# Antibody Fv design against sulfur carrier protein ThiS from Verrucomicrobiota

Target sequence: MSIQLNGKPHPLTAPITLSALLESLGLGGKPVVAELNGQPVLPRNFPSSQIQPGDSLEIITLAAGG

Starting Fv, with heavy (H:) and light (L:) chains each numbered sequentially: VH: QVQLLQSGAELVRPGSSVKISCKASGYTSTYPTMHWVKQRPGQGLEWIGQIYFRRLNIHYNGNFRDKATLTADKSSSTAYMHLSSLTSEDSAVYFCARVSTLYNEEEYWGQGTLVTVSA VL: DIQMTQSPASLSVSVGETVTITCRASENINNNLIWYQQKQGKSPQLLVYAADNLADGVPSRFSGSGSGTQYSLKINSLQSEDFGSYYCQHDWNHPYTFGAGTKLEIK

Modelled complex:
Amino acid sequence: MSIQLNGKPHPLTAPITLSALLESLGLGGKPVVAELNGQPVLPRNFPSSQIQPGDSLEIITLAAGG
Amino acid sequence: QVQLLQSGAELVRPGSSVKISCKASGYTSTYPTMHWVKQRPGQGLEWIGQIYFRRLNIHYNGNFRDKATLTADKSSSTAYMHLSSLTSEDSAVYFCARVSTLYNEEEYWGQGTLVTVSA
Amino acid sequence: DIQMTQSPASLSVSVGETVTITCRASENINNNLIWYQQKQGKSPQLLVYAADNLADGVPSRFSGSGSGTQYSLKINSLQSEDFGSYYCQHDWNHPYTFGAGTKLEIK
């Protein structure tokens, strides 16, 4: 069981929060734009947003200056 | 600092339409959601809908789907709301709100636009 | 659509008192709950997001709490600048409905 993460399969067998998923990817605390099934998830709602098997998730990191 | 400036007050006749603008200026994060809110005199707040600037996808409150049309111009950081077939029930102050998709507390509100529908 | 039932509709209190405003959602909104303050003639201002996170610049006498369907905004040691209207809003599922509001009047 998996999700689509930036267009590629990513293992997920049970629901987790978006904040937990981001932590597992080394992105905890970093400014990212997250789109869940085409919808933006606000950073203030990452801890409550559930990611489930079958979801499509797009994580967009903005280029740092320099 | 970010400022949201809405277009000026409108006095219009029943059956007509108006287009309200909401322009962001100053340094802001990219890809906001822009929300629209109605407040009739002495009444509470009513969510009309939102437009997401990255994809330009829109969600409406069902009560407004046949009343409001949301658009945006990314290059000018401006959101628009078109209200059609106006009746006295549409007389209200309309607010826009810009909510960041990057930072928890970047939320800015416009000053409101008064629309008065009068015979 | 998720209905937000806010109470009380109005409240008349003295400076220095503690008030609690409640907001009940018709279904679980998983702490996706926002509180706004609106002073007469002004735009709403963000007070609390995600049920219990106080926005920057909001005095610490304000606090949010709750989970599931039941949420509260508490104002300790009320100040004269706190009068106005207060609204809850959920941002769980579209549409993002508001509560009907609470008008806080200072005696």

All structures and binding outcomes described here come from computation, and none has been measured.

## Round 1: H:Arg54→Asn and L:Asn30→Ser

H:Arg54, in CDR-H2, forms a salt bridge with ThiS Glu35 and lies against ThiS Ile60. L:Asn30, in CDR-L1, only grazes ThiS Ser48. With both replaced, predicted binding is sharply reduced, and the starting Fv remains the working design.

The pose shifts. H:Asn54 keeps only the Ile60 contact, neighboring H:Arg55 also loses its salt bridge to Glu35, and L:Ser30 makes no stable contact. Removing positive charge beside an acidic residue is the likely cause, although the replacements are not tested separately.

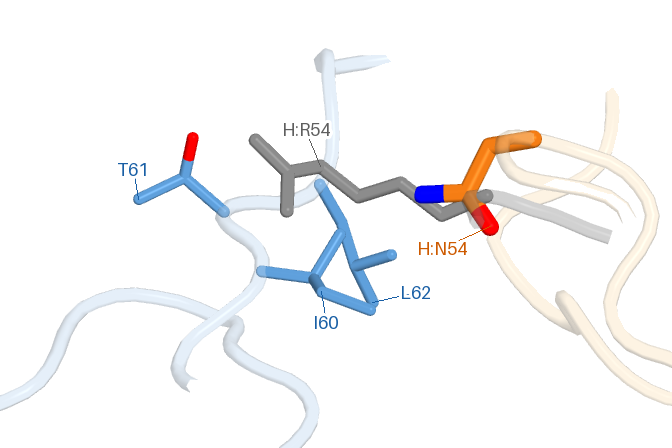
H:Arg54→Asn near ThiS Ile60, Thr61 and Leu62, with the earlier binder overlaid on the new pose, the old side chain gray, the new one orange and target residues blue. These views use one predicted model apiece and draw its polar contacts as dashes; some don't hold up in repeat predictions, and the text doesn't count them.

## Round 2: H:Thr33→Ile and H:Thr101→Val

H:Thr33, in CDR-H1, brushes ThiS Pro40 and Leu42. H:Thr101, in CDR-H3, sits loosely against the same residues and ThiS Val32, Val33 and Pro43. The pair is predicted to be advantageous and enters the working design.

H:Ile33 now packs against Pro40 and H:Val101 against Val33. The light chain also gains contacts, from L:Asn32 to ThiS Asn45, L:Ile34 to ThiS Arg44 and L:Trp92 to ThiS Ser48. Exchanging hydroxyls for hydrocarbon probably suits this nonpolar patch, though the credit cannot be divided between the replacements.

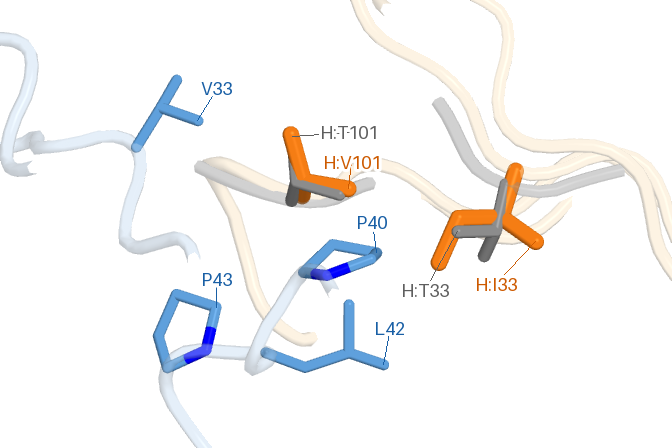
H:Thr33→Ile and H:Thr101→Val with ThiS Val33, Pro40, Leu42 and Pro43.

## Round 3: H:Ser100→Gly

H:Ser100, in CDR-H3, has only a glancing contact with ThiS Leu42. The glycine variant ranks far lower and is dropped.

H:Gly100 meets Leu42 just as lightly, and L:Ile34 loses its contact with ThiS Arg44. These small changes hardly explain so large an effect. Glycine may loosen a loop that has to present its other side chains precisely.

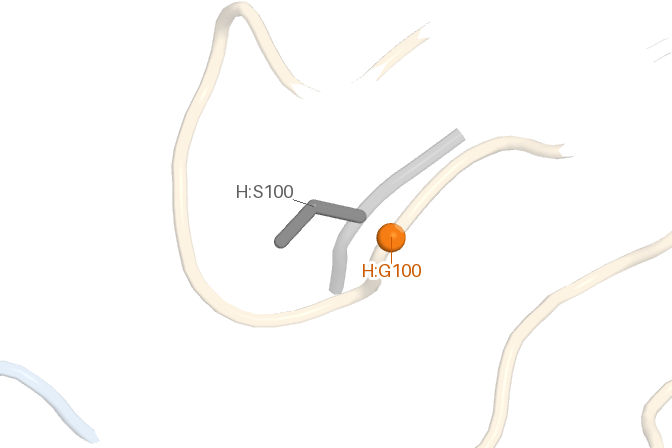
H:Ser100→Gly, with no target residue near enough to be drawn.

## Round 4: H:Arg55→Gln and L:Tyr49→Phe

H:Arg55, in CDR-H2, makes salt bridges with ThiS Glu35 and Glu58, while the framework residue L:Tyr49 rests against ThiS Arg44. Predicted affinity decreases steeply, so neither replacement is kept.

H:Gln55 hydrogen-bonds to Glu35 but cannot form salt bridges, whereas L:Phe49 preserves the Arg44 contact. Some CDR-H3 interactions also disappear, including a salt bridge from H:Glu107 to Arg44. The lost charge at H:55 is the more plausible culprit, but this pairing cannot establish that.

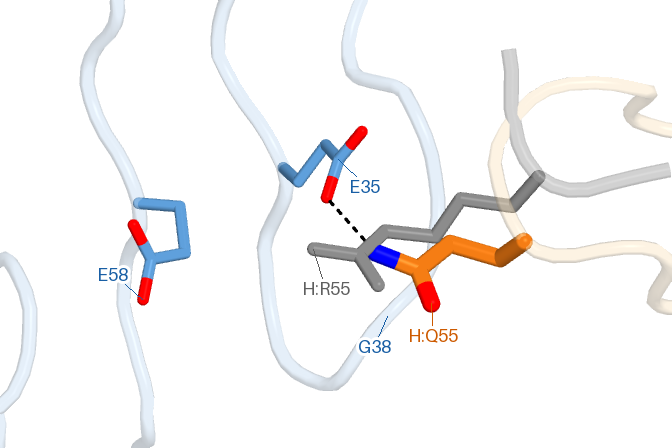
H:Arg55→Gln with ThiS Glu35, Gly38 and Glu58.

## Round 5: H:Asn104→Asp and L:Asn30→Phe

H:Asn104, in CDR-H3, packs against ThiS Pro43 and Arg44 and hydrogen-bonds to the Arg44 backbone. L:Asn30 lies at the fringe of ThiS Ser48. Together the replacements are predicted to strengthen binding, and both join the working design.

H:Asp104 repeats the asparagine's contacts, and L:Phe30 still only skims Ser48, so the contacts do not account for the gain. A negative charge near Arg44 could help without disturbing the fit, but the phenylalanine may also contribute.

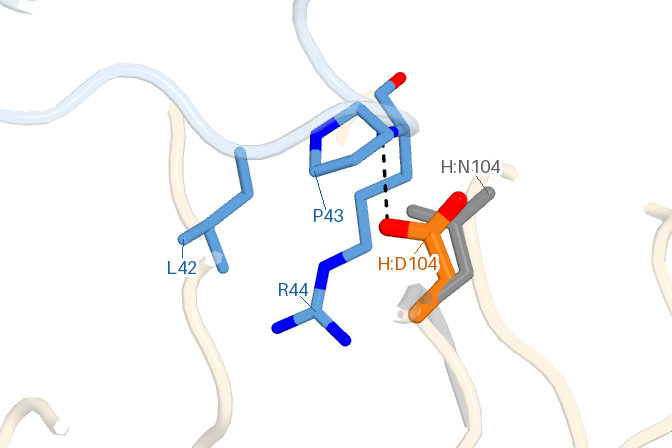
H:Asn104→Asp with ThiS Leu42, Pro43 and Arg44.

## Round 6: L:Tyr49→Leu and L:His94→Phe

L:Tyr49 lies against ThiS Arg44, and L:His94, in CDR-L3, has no consistent contact with the target. Predicted binding is essentially unchanged, and the working design stays as it is.

L:Leu49 maintains the packing on Arg44, although L:Ile34 loses its own, and L:Phe94 still does not engage ThiS. An aliphatic side chain seems able to stand in for the ring at L:49.

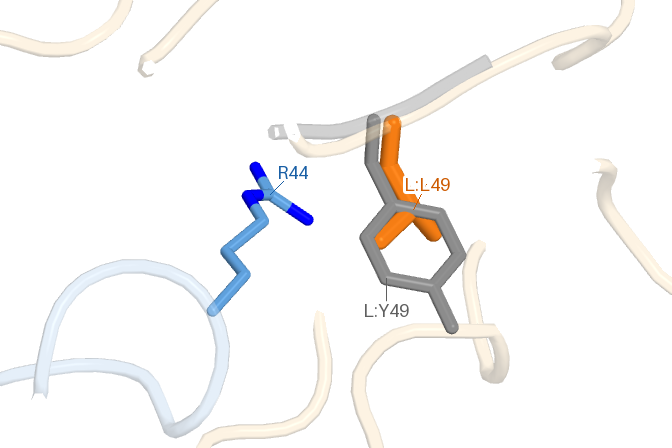
L:Tyr49→Leu beside ThiS Arg44.

## Round 7: H:Tyr52→Leu

H:Tyr52, in CDR-H2, hydrogen-bonds to ThiS Glu35 and packs against both Glu35 and ThiS Pro40. Leucine here is predicted to be severely damaging and is not adopted.

The variant yields no reliable bound arrangement, so its contacts cannot be described. Leucine lacks both the flat ring and the hydroxyl, and losing them together may remove an anchor for the interface.

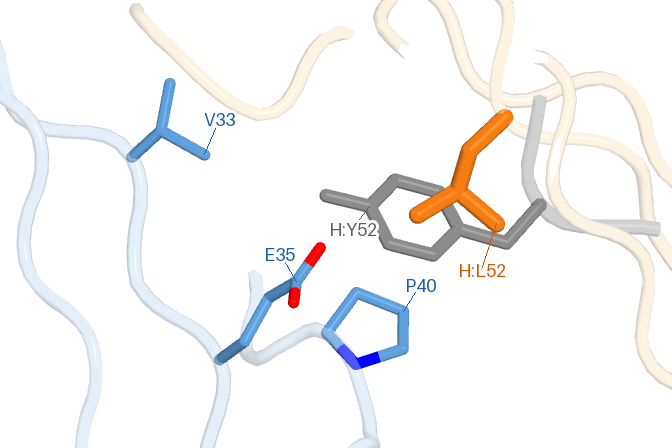
H:Tyr52→Leu with ThiS Val33, Glu35 and Pro40.

## Round 8: H:Tyr52→Phe

This replacement removes only the hydroxyl through which H:Tyr52 bonds to ThiS Glu35. The variant ranks lower, though less drastically than the leucine version, and tyrosine stays.

H:Phe52 still packs against Glu35 and ThiS Pro40, but the hydrogen bond is gone. Taken with round 7, this suggests that the ring helps seat the binder and the hydroxyl adds a useful polar interaction.

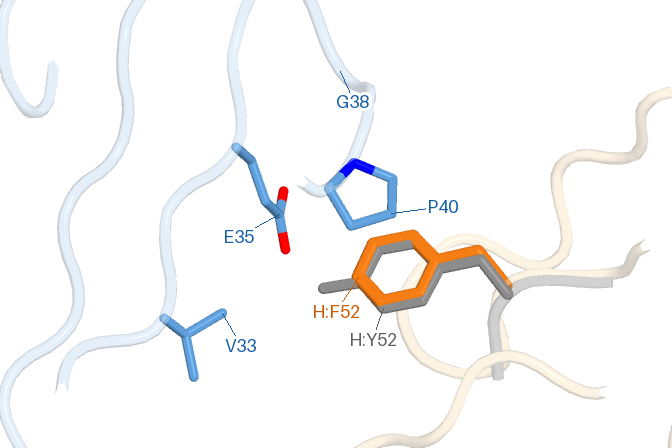
H:Tyr52→Phe with ThiS Val33, Glu35, Gly38 and Pro40.

## Round 9: L:Tyr49→Leu

L:Tyr49, the framework contact to ThiS Arg44, is now replaced on its own. Leucine is predicted to be tolerated but offers no advantage, so the working design retains tyrosine.

As in round 6, L:Leu49 packs against Arg44 while L:Ile34 loses contact with it. The position apparently needs neither a ring nor a hydroxyl, and the matching results imply that L:His94→Phe had little effect.

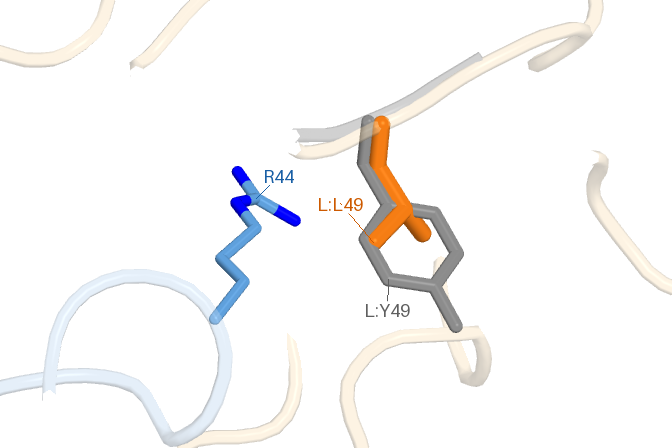
The single replacement L:Tyr49→Leu next to ThiS Arg44.

## Round 10: H:Asp104→Leu

H:Asp104 sits against ThiS Pro43 and Arg44 and hydrogen-bonds to the Arg44 backbone. With leucine, predicted affinity decreases greatly, and the variant is set aside.

H:Leu104 keeps the packing but cannot make the hydrogen bond. The salt bridge from L:Asp91 to Arg44 also disappears, as do the contacts of L:Ile34 with Arg44 and H:Tyr103 with ThiS Pro31. Asparagine and aspartate both bond to the backbone here, so a small polar group probably helps organize this region.

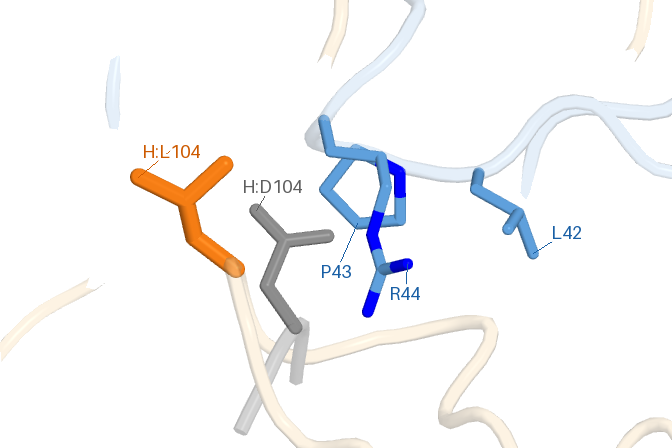
H:Asp104→Leu with ThiS Leu42, Pro43 and Arg44.

## Round 11: H:Leu102→Gly

H:Leu102, in CDR-H3, nestles among ThiS Pro31, Val32, Val33 and Leu62. Removing its side chain is predicted to weaken binding substantially, and leucine is retained.

H:Gly102 makes only faint contact with the patch. H:Tyr103 picks up Leu62, but H:Asp104 loses its packing on ThiS Pro43 and its bond to the ThiS Arg44 backbone. The penalty likely combines lost hydrophobic burial with a more flexible loop.

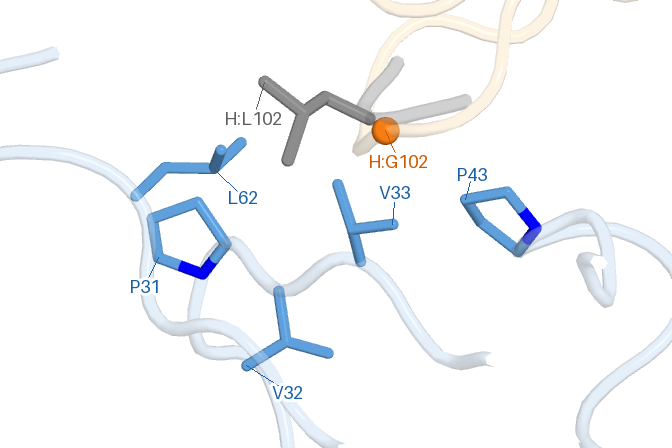
H:Leu102→Gly with ThiS Pro31, Val32, Val33, Pro43 and Leu62.

## Round 12: H:Ile58→Thr

H:Ile58 belongs to CDR-H2 but makes no persistent contact with ThiS. The threonine variant ranks about level with the working design and is not carried forward.

H:Thr58 does not engage the target either, and the only new contact is between H:Arg55 and ThiS Gly38. Lying outside the interface probably lets this position accept a more polar side chain.

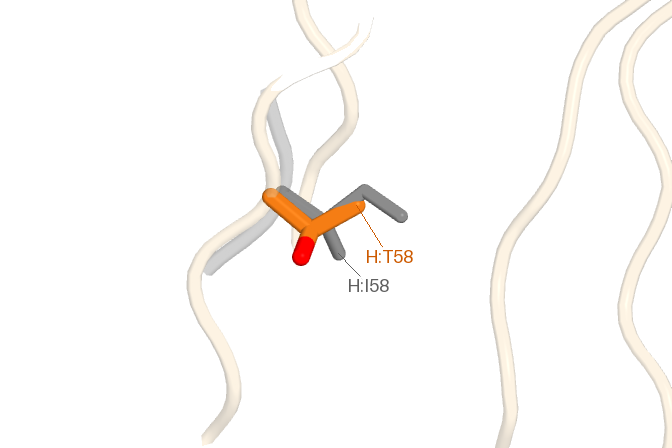
H:Ile58→Thr, with no target residue within drawing range.

## Round 13: H:Asn57→Asp and H:Asp104→Tyr

H:Asn57, in CDR-H2, hydrogen-bonds to the backbone of ThiS Gly38, and H:Asp104 to the backbone of ThiS Arg44. Predicted binding is strongly reduced by the pair, leaving the working design unaltered.

H:Asp57 loses its bond and barely reaches Gly38. H:Tyr104 still packs against ThiS Pro43 and Arg44 but bonds to the Pro43 backbone instead, while L:Ile34 and L:Trp92 lose their contacts. Aspartate cannot donate a hydrogen bond as asparagine does, and tyrosine may be too bulky for its site. Either could explain the decline.

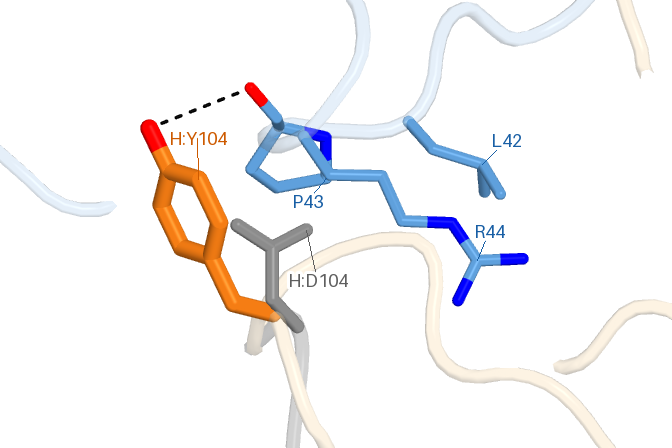
H:Asp104→Tyr with ThiS Leu42, Pro43 and Arg44.

## Round 14: H:Ile33→Glu and L:Asp91→Asn

H:Ile33 packs against ThiS Pro40. L:Asp91, in CDR-L3, forms a salt bridge with ThiS Arg44 and a hydrogen bond with ThiS Asn45. The combination ranks much lower and is discarded.

No trustworthy pose emerges, so any explanation is tentative. One replacement puts charge against a nonpolar surface and the other removes a charge that pairs with Arg44, and both could be costly.

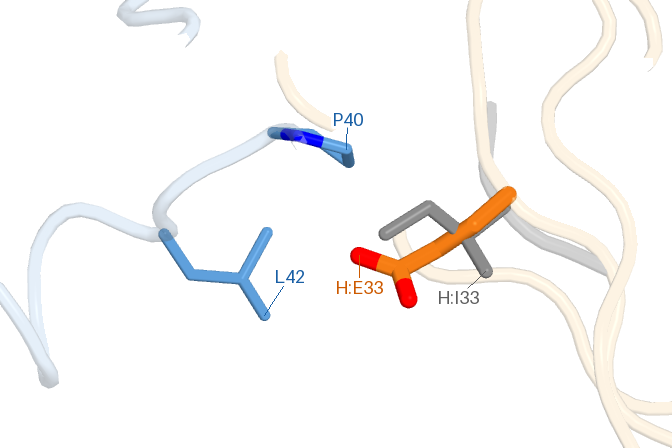
H:Ile33→Glu near ThiS Pro40 and Leu42, with the variant overlaid on the earlier design's pose.

## Round 15: H:Pro32→Val

H:Pro32, in CDR-H1, has no lasting contact with ThiS. Predicted affinity increases with valine, and this variant becomes the working design.

H:Val32 does not touch the target steadily either. Its neighbor H:Tyr31, however, now packs against ThiS Val33, Ile60 and Leu62, while H:Arg54 gives up its Ile60 contact. Removing proline's backbone constraint may let the loop lay the tyrosine onto this hydrophobic surface.

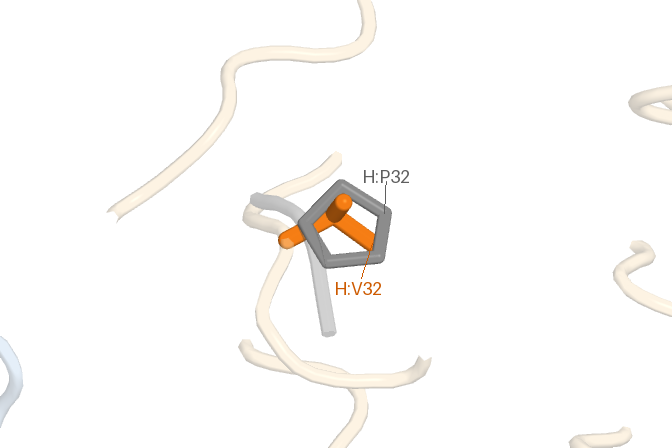
H:Pro32→Val, with no target residue close enough to appear.

## Round 16: L:Asp91→Asn

L:Asp91, the partner of ThiS Arg44 and Asn45, is here changed alone to its neutral amide. The replacement is predicted to be highly damaging, and aspartate stays.

L:Asn91 loses both interactions and merely brushes ThiS Leu42. H:Asp104 also loses its contacts with ThiS Pro43 and Arg44, and new packing of L:Ala50 on Arg44 does not compensate. Since the side chain's size barely changes, the carboxylate is probably what matters. This replacement could therefore account for much of the decline in round 14.

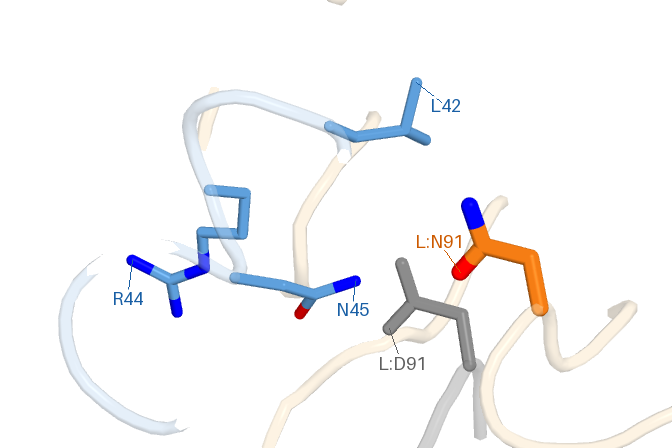
L:Asp91→Asn with ThiS Leu42, Arg44 and Asn45.

## The final design

The best design is the one from round 15, carrying H:Pro32→Val, H:Thr33→Ile, H:Thr101→Val, H:Asn104→Asp and L:Asn30→Phe. It ranks far higher than the starting Fv, and its interface is predicted with confidence.

Final sequence: VH: QVQLLQSGAELVRPGSSVKISCKASGYTSTYVIMHWVKQRPGQGLEWIGQIYFRRLNIHYNGNFRDKATLTADKSSSTAYMHLSSLTSEDSAVYFCARVSVLYDEEEYWGQGTLVTVSA VL: DIQMTQSPASLSVSVGETVTITCRASENIFNNLIWYQQKQGKSPQLLVYAADNLADGVPSRFSGSGSGTQYSLKINSLQSEDFGSYYCQHDWNHPYTFGAGTKLEIK

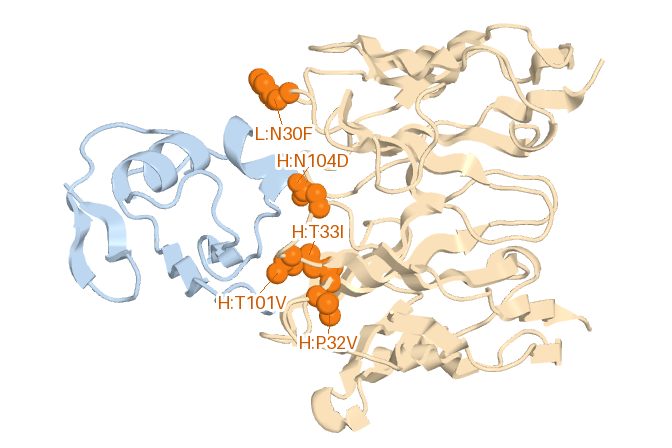
The whole final complex, with ThiS pale blue, the Fv pale orange and side chains that differ from the start shown as orange spheres.

## What ThiS wants from a binder

The predictions favor nonpolar cover for the target's Pro31, Val32, Val33, Pro40, Leu42, Ile60 and Leu62. H:Leu102 is central to this, supported by H:Tyr31, H:Ile33, H:Val101 and H:Tyr103. Valine is preferred to proline at H:32, apparently through its effect on H:Tyr31.

At the target's Glu35 and Glu58, they favor positive charge from H:Arg54 and H:Arg55, although each was replaced only alongside another residue. H:52 does best as tyrosine, offering both a ring and a hydroxyl. Nearby, H:Asn57 and H:His59 supply hydrogen bonds to the target's Gly38 and Gln39.

Around the target's Arg44 and Asn45, the predictions favor a carboxylate at L:91 and a small polar residue at H:104, aspartate in the best design, that can bond to the Arg44 backbone. L:Asn32 and L:Trp92 extend the interface to the target's Ser48. There is more latitude at L:49, L:94 and H:58.

The predictions argue against glycine at H:100 or H:102, leucine at H:52 or H:104, and neutralizing L:Asp91. Less certainly, because the evidence comes from paired replacements, they also discourage removing the CDR-H2 arginines, placing an acid at H:33 or H:57, and putting a bulky ring at H:104.